# Design review: a minibinder against an ArsR family regulator

The starting design is a helical minibinder of 79 residues, modelled against an ArsR family transcriptional regulator from Pseudomonadota, or possibly one domain of it.

Target sequence: MNHDFEEMKKQVTEASGILKAIANETRLLILCSIIEDDFTVNQLAEITGTAQSAVSQHLKVLSEQNIVSSKRMGKKIIYKIADPRVKALLVLMHALFCK

Starting design: DNKNEESSDFFLQIVIAIARMIIESGEAEKLTIKDLRELIKIFEELEEELEKQENPNETALSKIRYIIRKLKELLKEKQ

Folding the sequences together gives this model.
């Protein structure tokens, strides 16, 4: 098999990893929240109705796929969407499903 | 930073296909001015990333440019 099939398999594996990380109700709420504003883990826990330790674990899953990144802001750590492809997808999905 | 992303970004192709579907179906009318500005900015960033590649995917670039044009037209209509 040629080089192009090996590259395609790698790209499909990456896409699958991203989709699996997004395919969770709490993680989607986290992602939708941080599109527009900067939030701490504590604030995200309040928004999602989820324990801070669970939010932290969800953020780790997203970070492992390079979907989010953290930034230090004084003594606080905030999270942002790091992947513009994911950001585009989320804005598009919001328009389709949320009114 | 990642050289392997340039040859066939499967996730990007999914995002492009969804954006085209929303535009061509008329569902893009539901996008707010804020959403349109954010999407234009994002797709322009994606365009720039592809243009930096040694052998840019011209089909993907053409589709992204089409999406940007349609989003800008829609933004102008809403202003």
């Amino acid at each position: 098999m040629n080089h192009d099939f090996e590259e395609m398999k790698k790209q499909v594996t990456e896409a699958s990893g991203i989709l699996k990380a997004i395919a969770n109700e709490t993680r989607l709420l986290i992602l939708c929240s941080i599109i527009e504003d900067d939030f701490t883990v504590n604030q995200l826990a309040e928004i999602t109705g989820t324990a801070q330790s669970a939010v932290s674990q969800h953020l780790k899953v997203l970070s492992e796929q390079n979907i989010v990144s953290s930034k230090r802001m004084g003594k606080k750590i905030i999270y942002k969407i790091a992947d513009p492809r994911v950001k585009a997808l989320l804005v598009l999905m919001h328009a389709l499903f949320c009114k | 930073d990642n050289k392997n992303e340039e040859s066939s970004d499967f996730f990007l192709q999914i995002v492009i296909a969804i954006a085209r579907m929303i535009i061509e179906s008329g569902e893009a009318e539901k996008l707010t001015i804020k959403d349109l500005r954010e999407l234009i900015k994002i797709f322009e960033e994606l365009e720039e990333e592809l243009e930096k590649q040694e052998n840019p995917n011209e089909t993907a670039l053409s589709k992204i440019r089409y999406i940007i044009r349609k989003l800008k037209e829609l933004l102008k209509e809403k202003q």

The binder lays its second and third helices along the target's C-terminal helix. From helix 2, F10 meets target Q11 and V12, F11 nestles among target A15, I18, L19, R85, V86 and L89, and I18, A19 and I22 gather around target L92. From helix 3, L39, I42, F43 and L46 cover the stretch from target P84 to L92. Salt bridges join binder D9, K34 and E38 to target R85, E36 and K87, respectively.

All structures and outcomes here are computed predictions, not measurements. Each variant is made from the template, meaning the best design so far, and compared with it.

## 1. E5→D/I22→M/L39→F

When E5→D/I22→M/L39→F is introduced into the starting design, predicted binding declines. Position 5 stays off the interface, M22 still meets target L92 and L96, and F39 still meets target V91 and L92. Elsewhere, binder V15, L31 and I42 lose their respective contacts with target R85, A95 and P84. The bulkier ring at 39 may push the helices out of register, though no edit is isolated. The starting design remains the template.

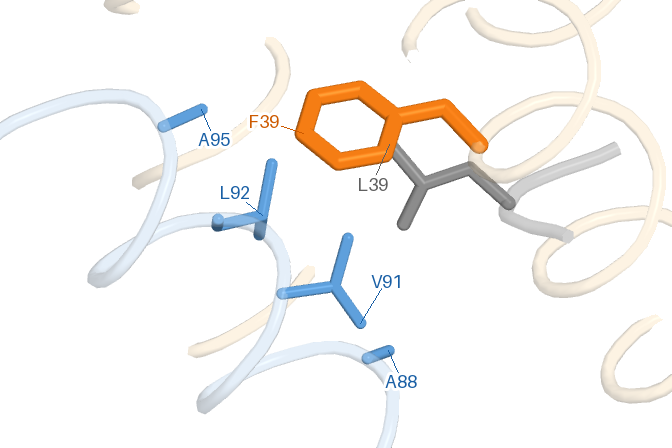
L39→F beside target A88, V91, L92 and A95, with the old side chain gray, the new one orange and target residues blue. Throughout, dashed lines are the polar contacts of just the one model drawn; the text goes by what most predictions agree on, which may be fewer bonds.

## 2. S7→G/E38→L/E45→Q

Consider S7→G/E38→L/E45→Q, which is predicted to improve binding. In helix 3, position 38 trades its salt bridge with target K87 for packing against target E36 and V91, so nonpolar contact may be worth more here than an exposed charge pair. Q45 keeps the contact with target P84, G7 lets go of target E7, and binder F10 gains target A15. All three edits enter the template, sharing the credit.

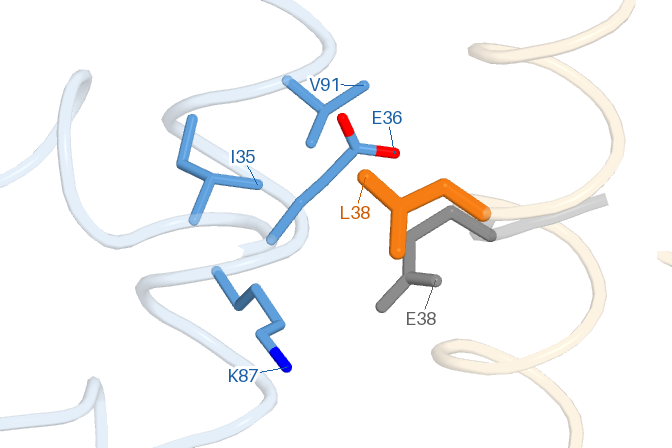
E38→L with target I35, E36, K87 and V91.

## 3. S8→N/F11→L

As a variant of the template, S8→N/F11→L is predicted to bind about equally well. N8 preserves a backbone hydrogen bond to target Q11. The smaller L11 keeps target I18 and R85 but no longer reaches target A15, L19, V86 or L89. The contacts do not explain why this costs so little. Neither edit is kept.

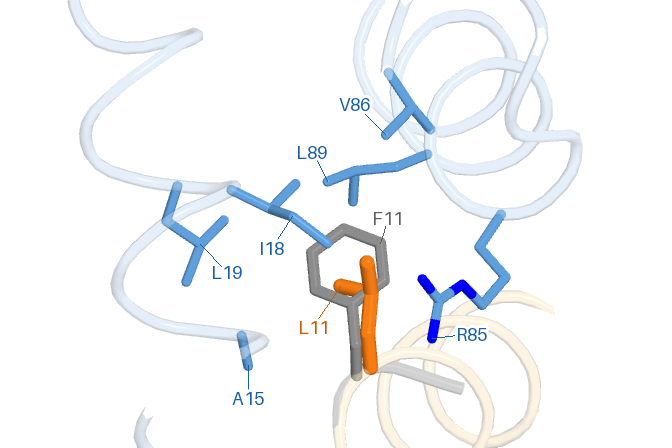
F11→L among target A15, I18, L19, R85, V86 and L89.

## 4. D9→N/L12→Q

With D9→N/L12→Q, the binder is expected to hold the target more loosely. Both original residues lie against target R85. Neutral N9 loses the salt bridge and only grazes target Q11, while polar Q12 retains little of leucine's contact with the arginine. Loosening the grip on R85 probably outweighs relieving the repulsion between binder D9 and target E14. The template stands.

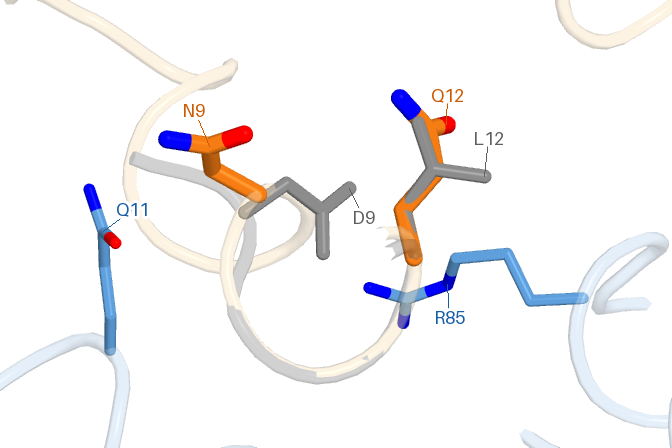
D9→N/L12→Q near target Q11 and R85.

## 5. V15→G/Q45→N

V15→G/Q45→N sharply weakens predicted binding, and the binder can no longer be placed reliably. In the template, V15 lightly touches target R85, A88, L89 and L92, and Q45 rests on target P84. Glycine would leave a gap and could destabilize helix 2, while asparagine shortens the reach toward the proline. Either could contribute, and both are dropped.

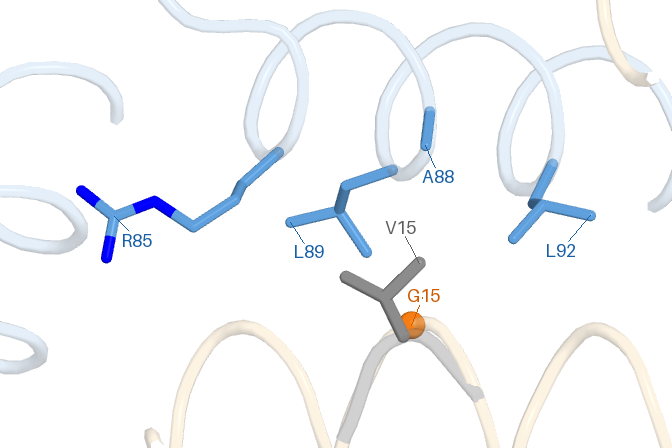
V15→G facing target R85, A88, L89 and L92.

## 6. F11→L/K30→R

When F11→L/K30→R enters the template, predicted binding holds steady. L11 again retains only target I18 and R85. In the binder's loop, R30 lies against target K99, where K30 made a backbone hydrogen bond. A second level result with leucine suggests that position 11 does not require a ring. The template is unchanged.

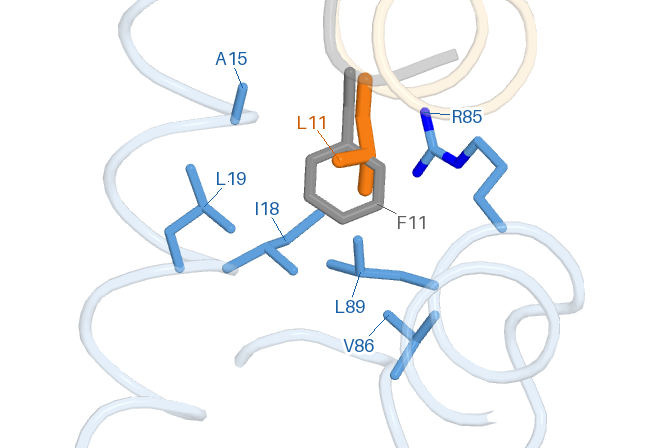
F11→L beside target A15, I18, L19, R85, V86 and L89.

## 7. D9→H/L38→M/L46→G

Consider D9→H/L38→M/L46→G, which worsens predicted binding greatly. H9 loses the salt bridge to target R85, and G46 gives up packing against target P84 and R85. M38 keeps target V91 and exchanges target E36 for K87.

Other contacts shift: binder V15 gains target A88 and L89, while binder F43 loses A88 and binder S8 loses its hydrogen bond. Uncovering R85 from both sides is a plausible cause of the decline. None of the edits is kept.

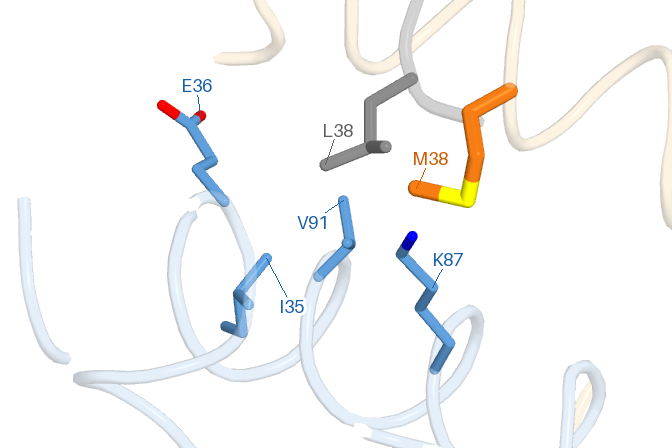
L38→M with target I35, E36, K87 and V91.

## 8. A19→K/Q45→D

As a variant of the template, A19→K/Q45→D is a far weaker binder in the prediction, with no dependable bound arrangement. Binder A19 sits just against target L92, a greasy setting for a long, charged lysine. Aspartate at 45 would put a short, charged group where glutamine meets target P84. The two effects cannot be separated, and the template stands.

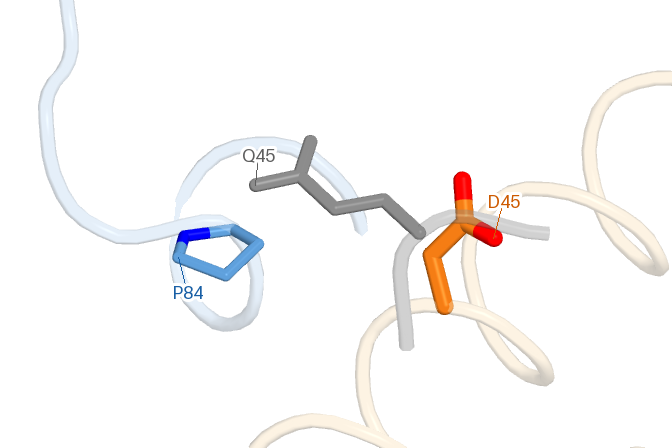
Q45→D next to target P84.

## 9. D9→K/V15→Y

With D9→K/V15→Y, modelled binding is much looser and the binder's position becomes uncertain. K9 would replace attraction to target R85 with repulsion. Y15 would have to fit a large ring into valine's space beside target A88, L89 and L92. Together with the glycine variant, this hints that position 15 suits a modest side chain, although neither edit there comes alone. The variant is set aside.

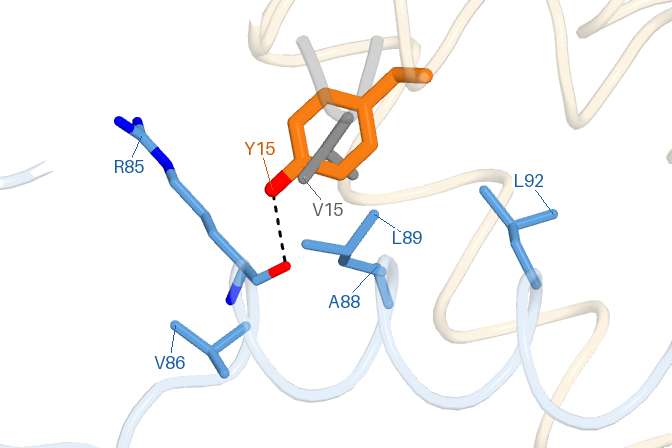
V15→Y facing target R85, V86, A88, L89 and L92.

## 10. N2→K/I18→V

N2→K/I18→V leaves predicted binding essentially unchanged. Position 2 makes no lasting target contact with either residue. At binder position 18, valine brushes target L89 and L92 just as isoleucine does, so the missing methyl group seems to matter little. Neither edit is carried forward.

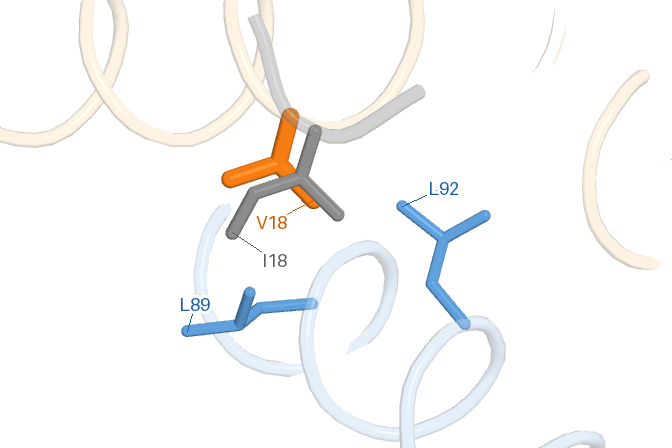
Binder I18→V near target L89 and L92.

## 11. L12→F/A19→R

When L12→F/A19→R is introduced, predicted binding falls steeply and no trustworthy complex emerges. F12 enlarges the side chain lying against target R85, and R19 puts another long cation beside target L92. The resemblance to the lysine variant casts suspicion on position 19 without clearing the phenylalanine. The template stays as it is.

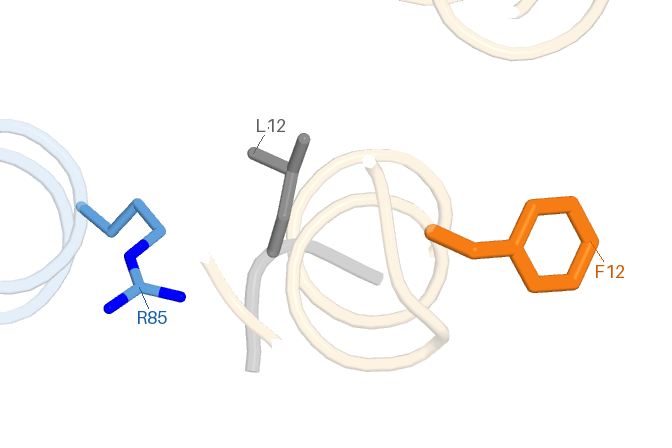
L12→F beside target R85, with the variant laid onto the earlier design's pose.

## 12. D35→E/L46→Y

Consider D35→E/L46→Y, which improves computed binding. Binder D35 only skims target V91, whereas the longer glutamate lies against it and forms a salt bridge with target K99. At the other end of helix 3, Y46 keeps leucine's contacts with target P84 and R85, offering them a broad ring.

Around these edits, binder K30 gains a hydrogen bond to the backbone of target K99, binder L38 shifts from target E36 and V91 to K87, and binder L39 takes over target A88 from F43. The new salt bridge is an appealing explanation, but tyrosine may help too. Both edits join the template.

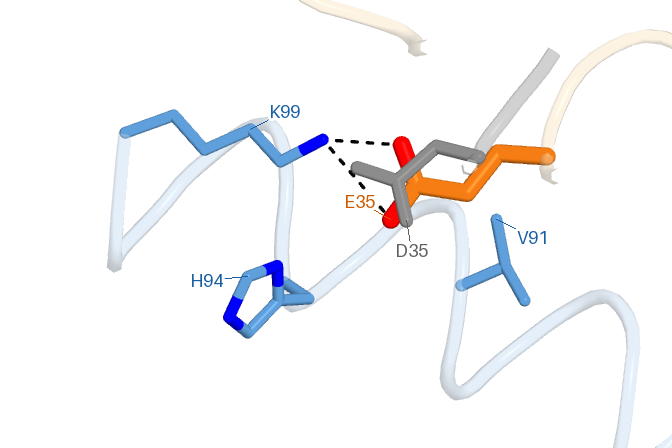
D35→E with target V91, H94 and K99.

## 13. S8→M/E35→G

As a variant of the new template, S8→M/E35→G is a weaker predicted binder. Position 8 is marginal before and after, with M8 just grazing target Q11. G35 loses the salt bridge to target K99 and most of the contact with target V91. Binder K30 gains target A95 but loses a backbone hydrogen bond to K99. The pattern supports a useful role for E35, which stays in the unchanged template.

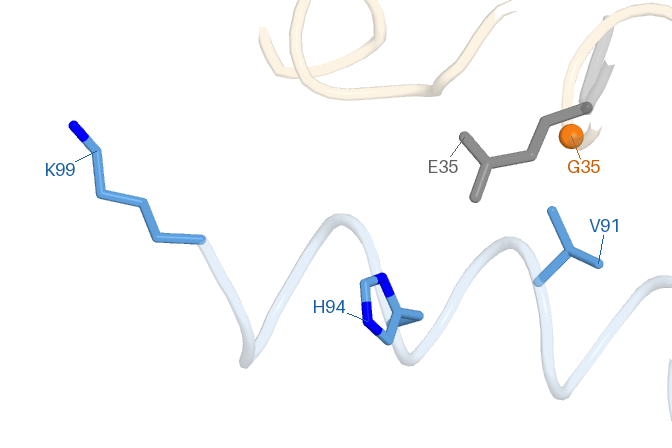
E35→G near target V91, H94 and K99.

## 14. F10→P/K30→R

With F10→P/K30→R, the binder is predicted to bind more loosely. P10 still meets target Q11 and V12, but loses target A15 and the backbone hydrogen bond to Q11, consistent with proline's lack of an amide hydrogen. R30 stays against target K99, while its side-chain hydrogen bond moves from that residue's backbone to the backbone of target A95. Either change could be responsible, and neither is kept.

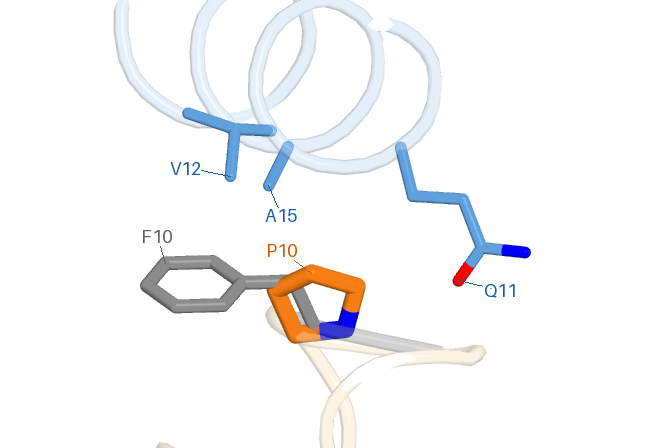
F10→P beside target Q11, V12 and A15.

## 15. E35→D/L39→Y

E35→D/L39→Y greatly weakens modelled binding and leaves the docking unresolved. Shortening residue 35 would likely break the bridge to target K99, but earlier templates dock with aspartate there. That makes Y39 the stronger suspect: it brings a large ring and a hydroxyl to leucine's nonpolar seat among target A88, V91 and L92. Phenylalanine at 39 also accompanies a decline in variant 1. The template stands.

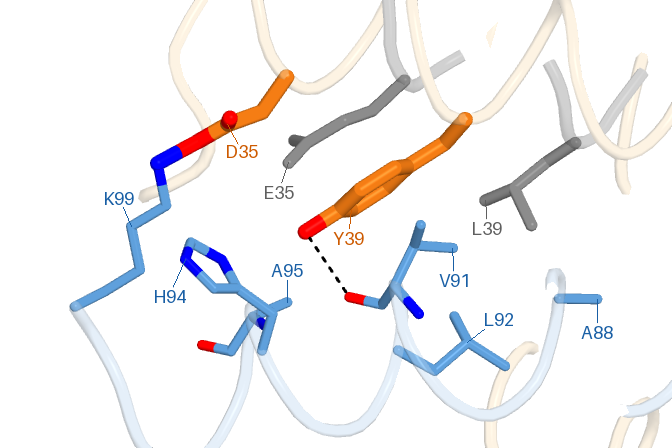
E35→D/L39→Y with target A88, V91, L92, H94, A95 and K99.

## 16. A19→H/I42→V

When A19→H/I42→V is introduced, predicted binding drops heavily, again without a reliable placement. Histidine adds bulk and polarity where alanine contacts target L92, and valine trims the side chain spanning target P84, K87 and A88. Every larger residue tried at 19 has coincided with this result, which suggests crowding, though each comes with a second edit. Both edits are dropped.

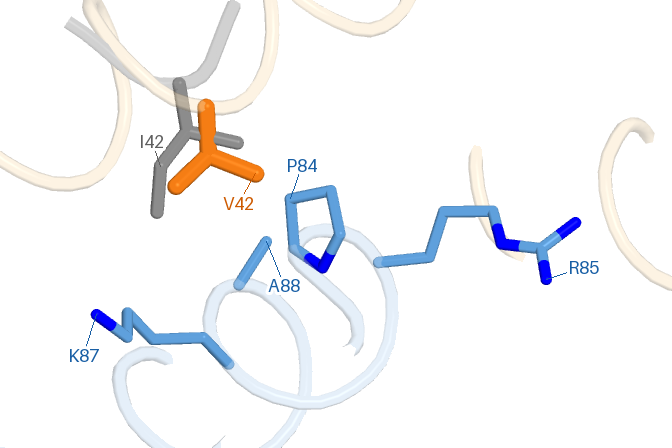
I42→V against target P84, R85, K87 and A88.

## 17. I22→M/E27→K

Consider I22→M/E27→K, which is predicted to improve binding. Flexible M22 keeps target L92 and L96 and also reaches target A95. In the binder's loop, E27 hardly touches target A95, whereas K27 lies against target L96, presumably through its hydrocarbon stem. Binder V15 shifts from target R85 to A88.

Fuller coverage of this nonpolar end of the target helix may explain the gain. M22 also appears in the weaker variant 1, so its value may depend on the accompanying residues. Both edits enter the template.

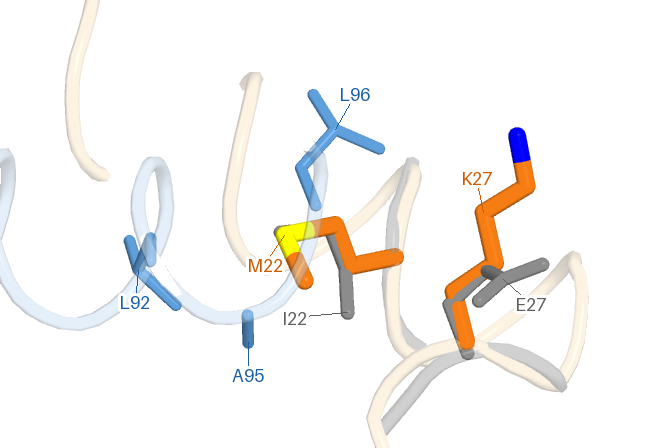
I22→M/E27→K with target L92, A95 and L96.

## 18. F10→P/F11→L

As a variant of this template, F10→P/F11→L is expected to bind about as well. P10 again loses target A15 and the hydrogen bond to target Q11, L11 keeps only target I18 and R85, and binder V15 moves from target A88 to L89. The contacts do not account for this tolerance, which cautions against blaming proline alone for variant 14. Neither edit is adopted.

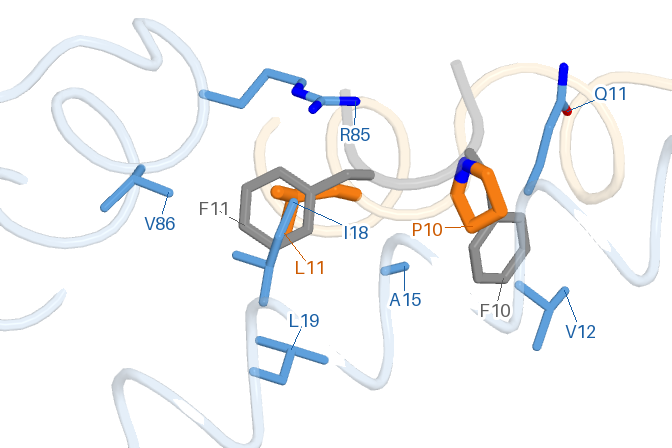
F10→P/F11→L among target Q11, V12, A15, I18, L19, R85 and V86.

## The final design and what the target wants

The best design is variant 17, carrying S7→G/I22→M/E27→K/D35→E/E38→L/E45→Q/L46→Y. It is predicted to bind far better than the start, with a confidently modelled interface.

Final design: DNKNEEGSDFFLQIVIAIARMMIESGKAEKLTIKELRLLIKIFEQYEEELEKQENPNETALSKIRYIIRKLKELLKEKQ

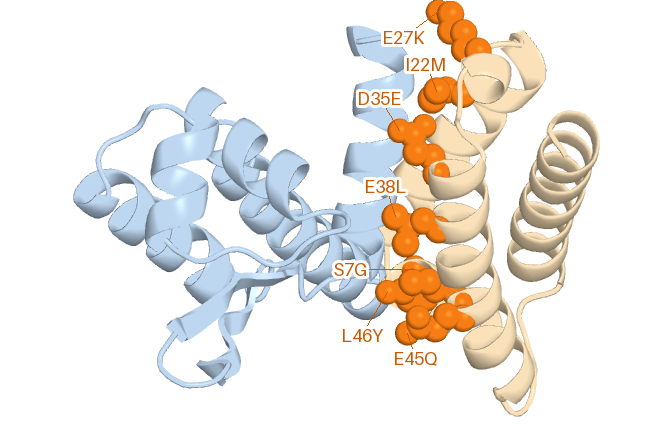
The final complex, with the target pale blue, the binder pale orange and side chains that differ from the start as orange spheres.

The predictions favor close nonpolar coverage of the target from P84 to L96, though the preference at any one position is inferred from grouped edits. The core is best served by valine at binder position 15, alanine at 19, leucine at 39 and isoleucine at 42, facing target A88, V91 and L92. Around it, the favored design places M22 and K27 against target L96, L38 against target K87, and L12 and Y46 against target R85, with Y46 also covering target P84.

At the edges, the predictions favor acidic side chains that reach the target's cations: binder D9 for target R85 and the longer E35 for target K99. Binder F10 and F11 contact the target's N-terminal helix broadly, yet leucine is tolerated at 11, as is valine at binder position 18.

The changes to avoid, on these predictions, are bulky or charged residues at 19, rings at 39, glycine or tyrosine at 15, shorter polar residues at 45, glycine at 35 or 46, and loss of the negative charge at 9.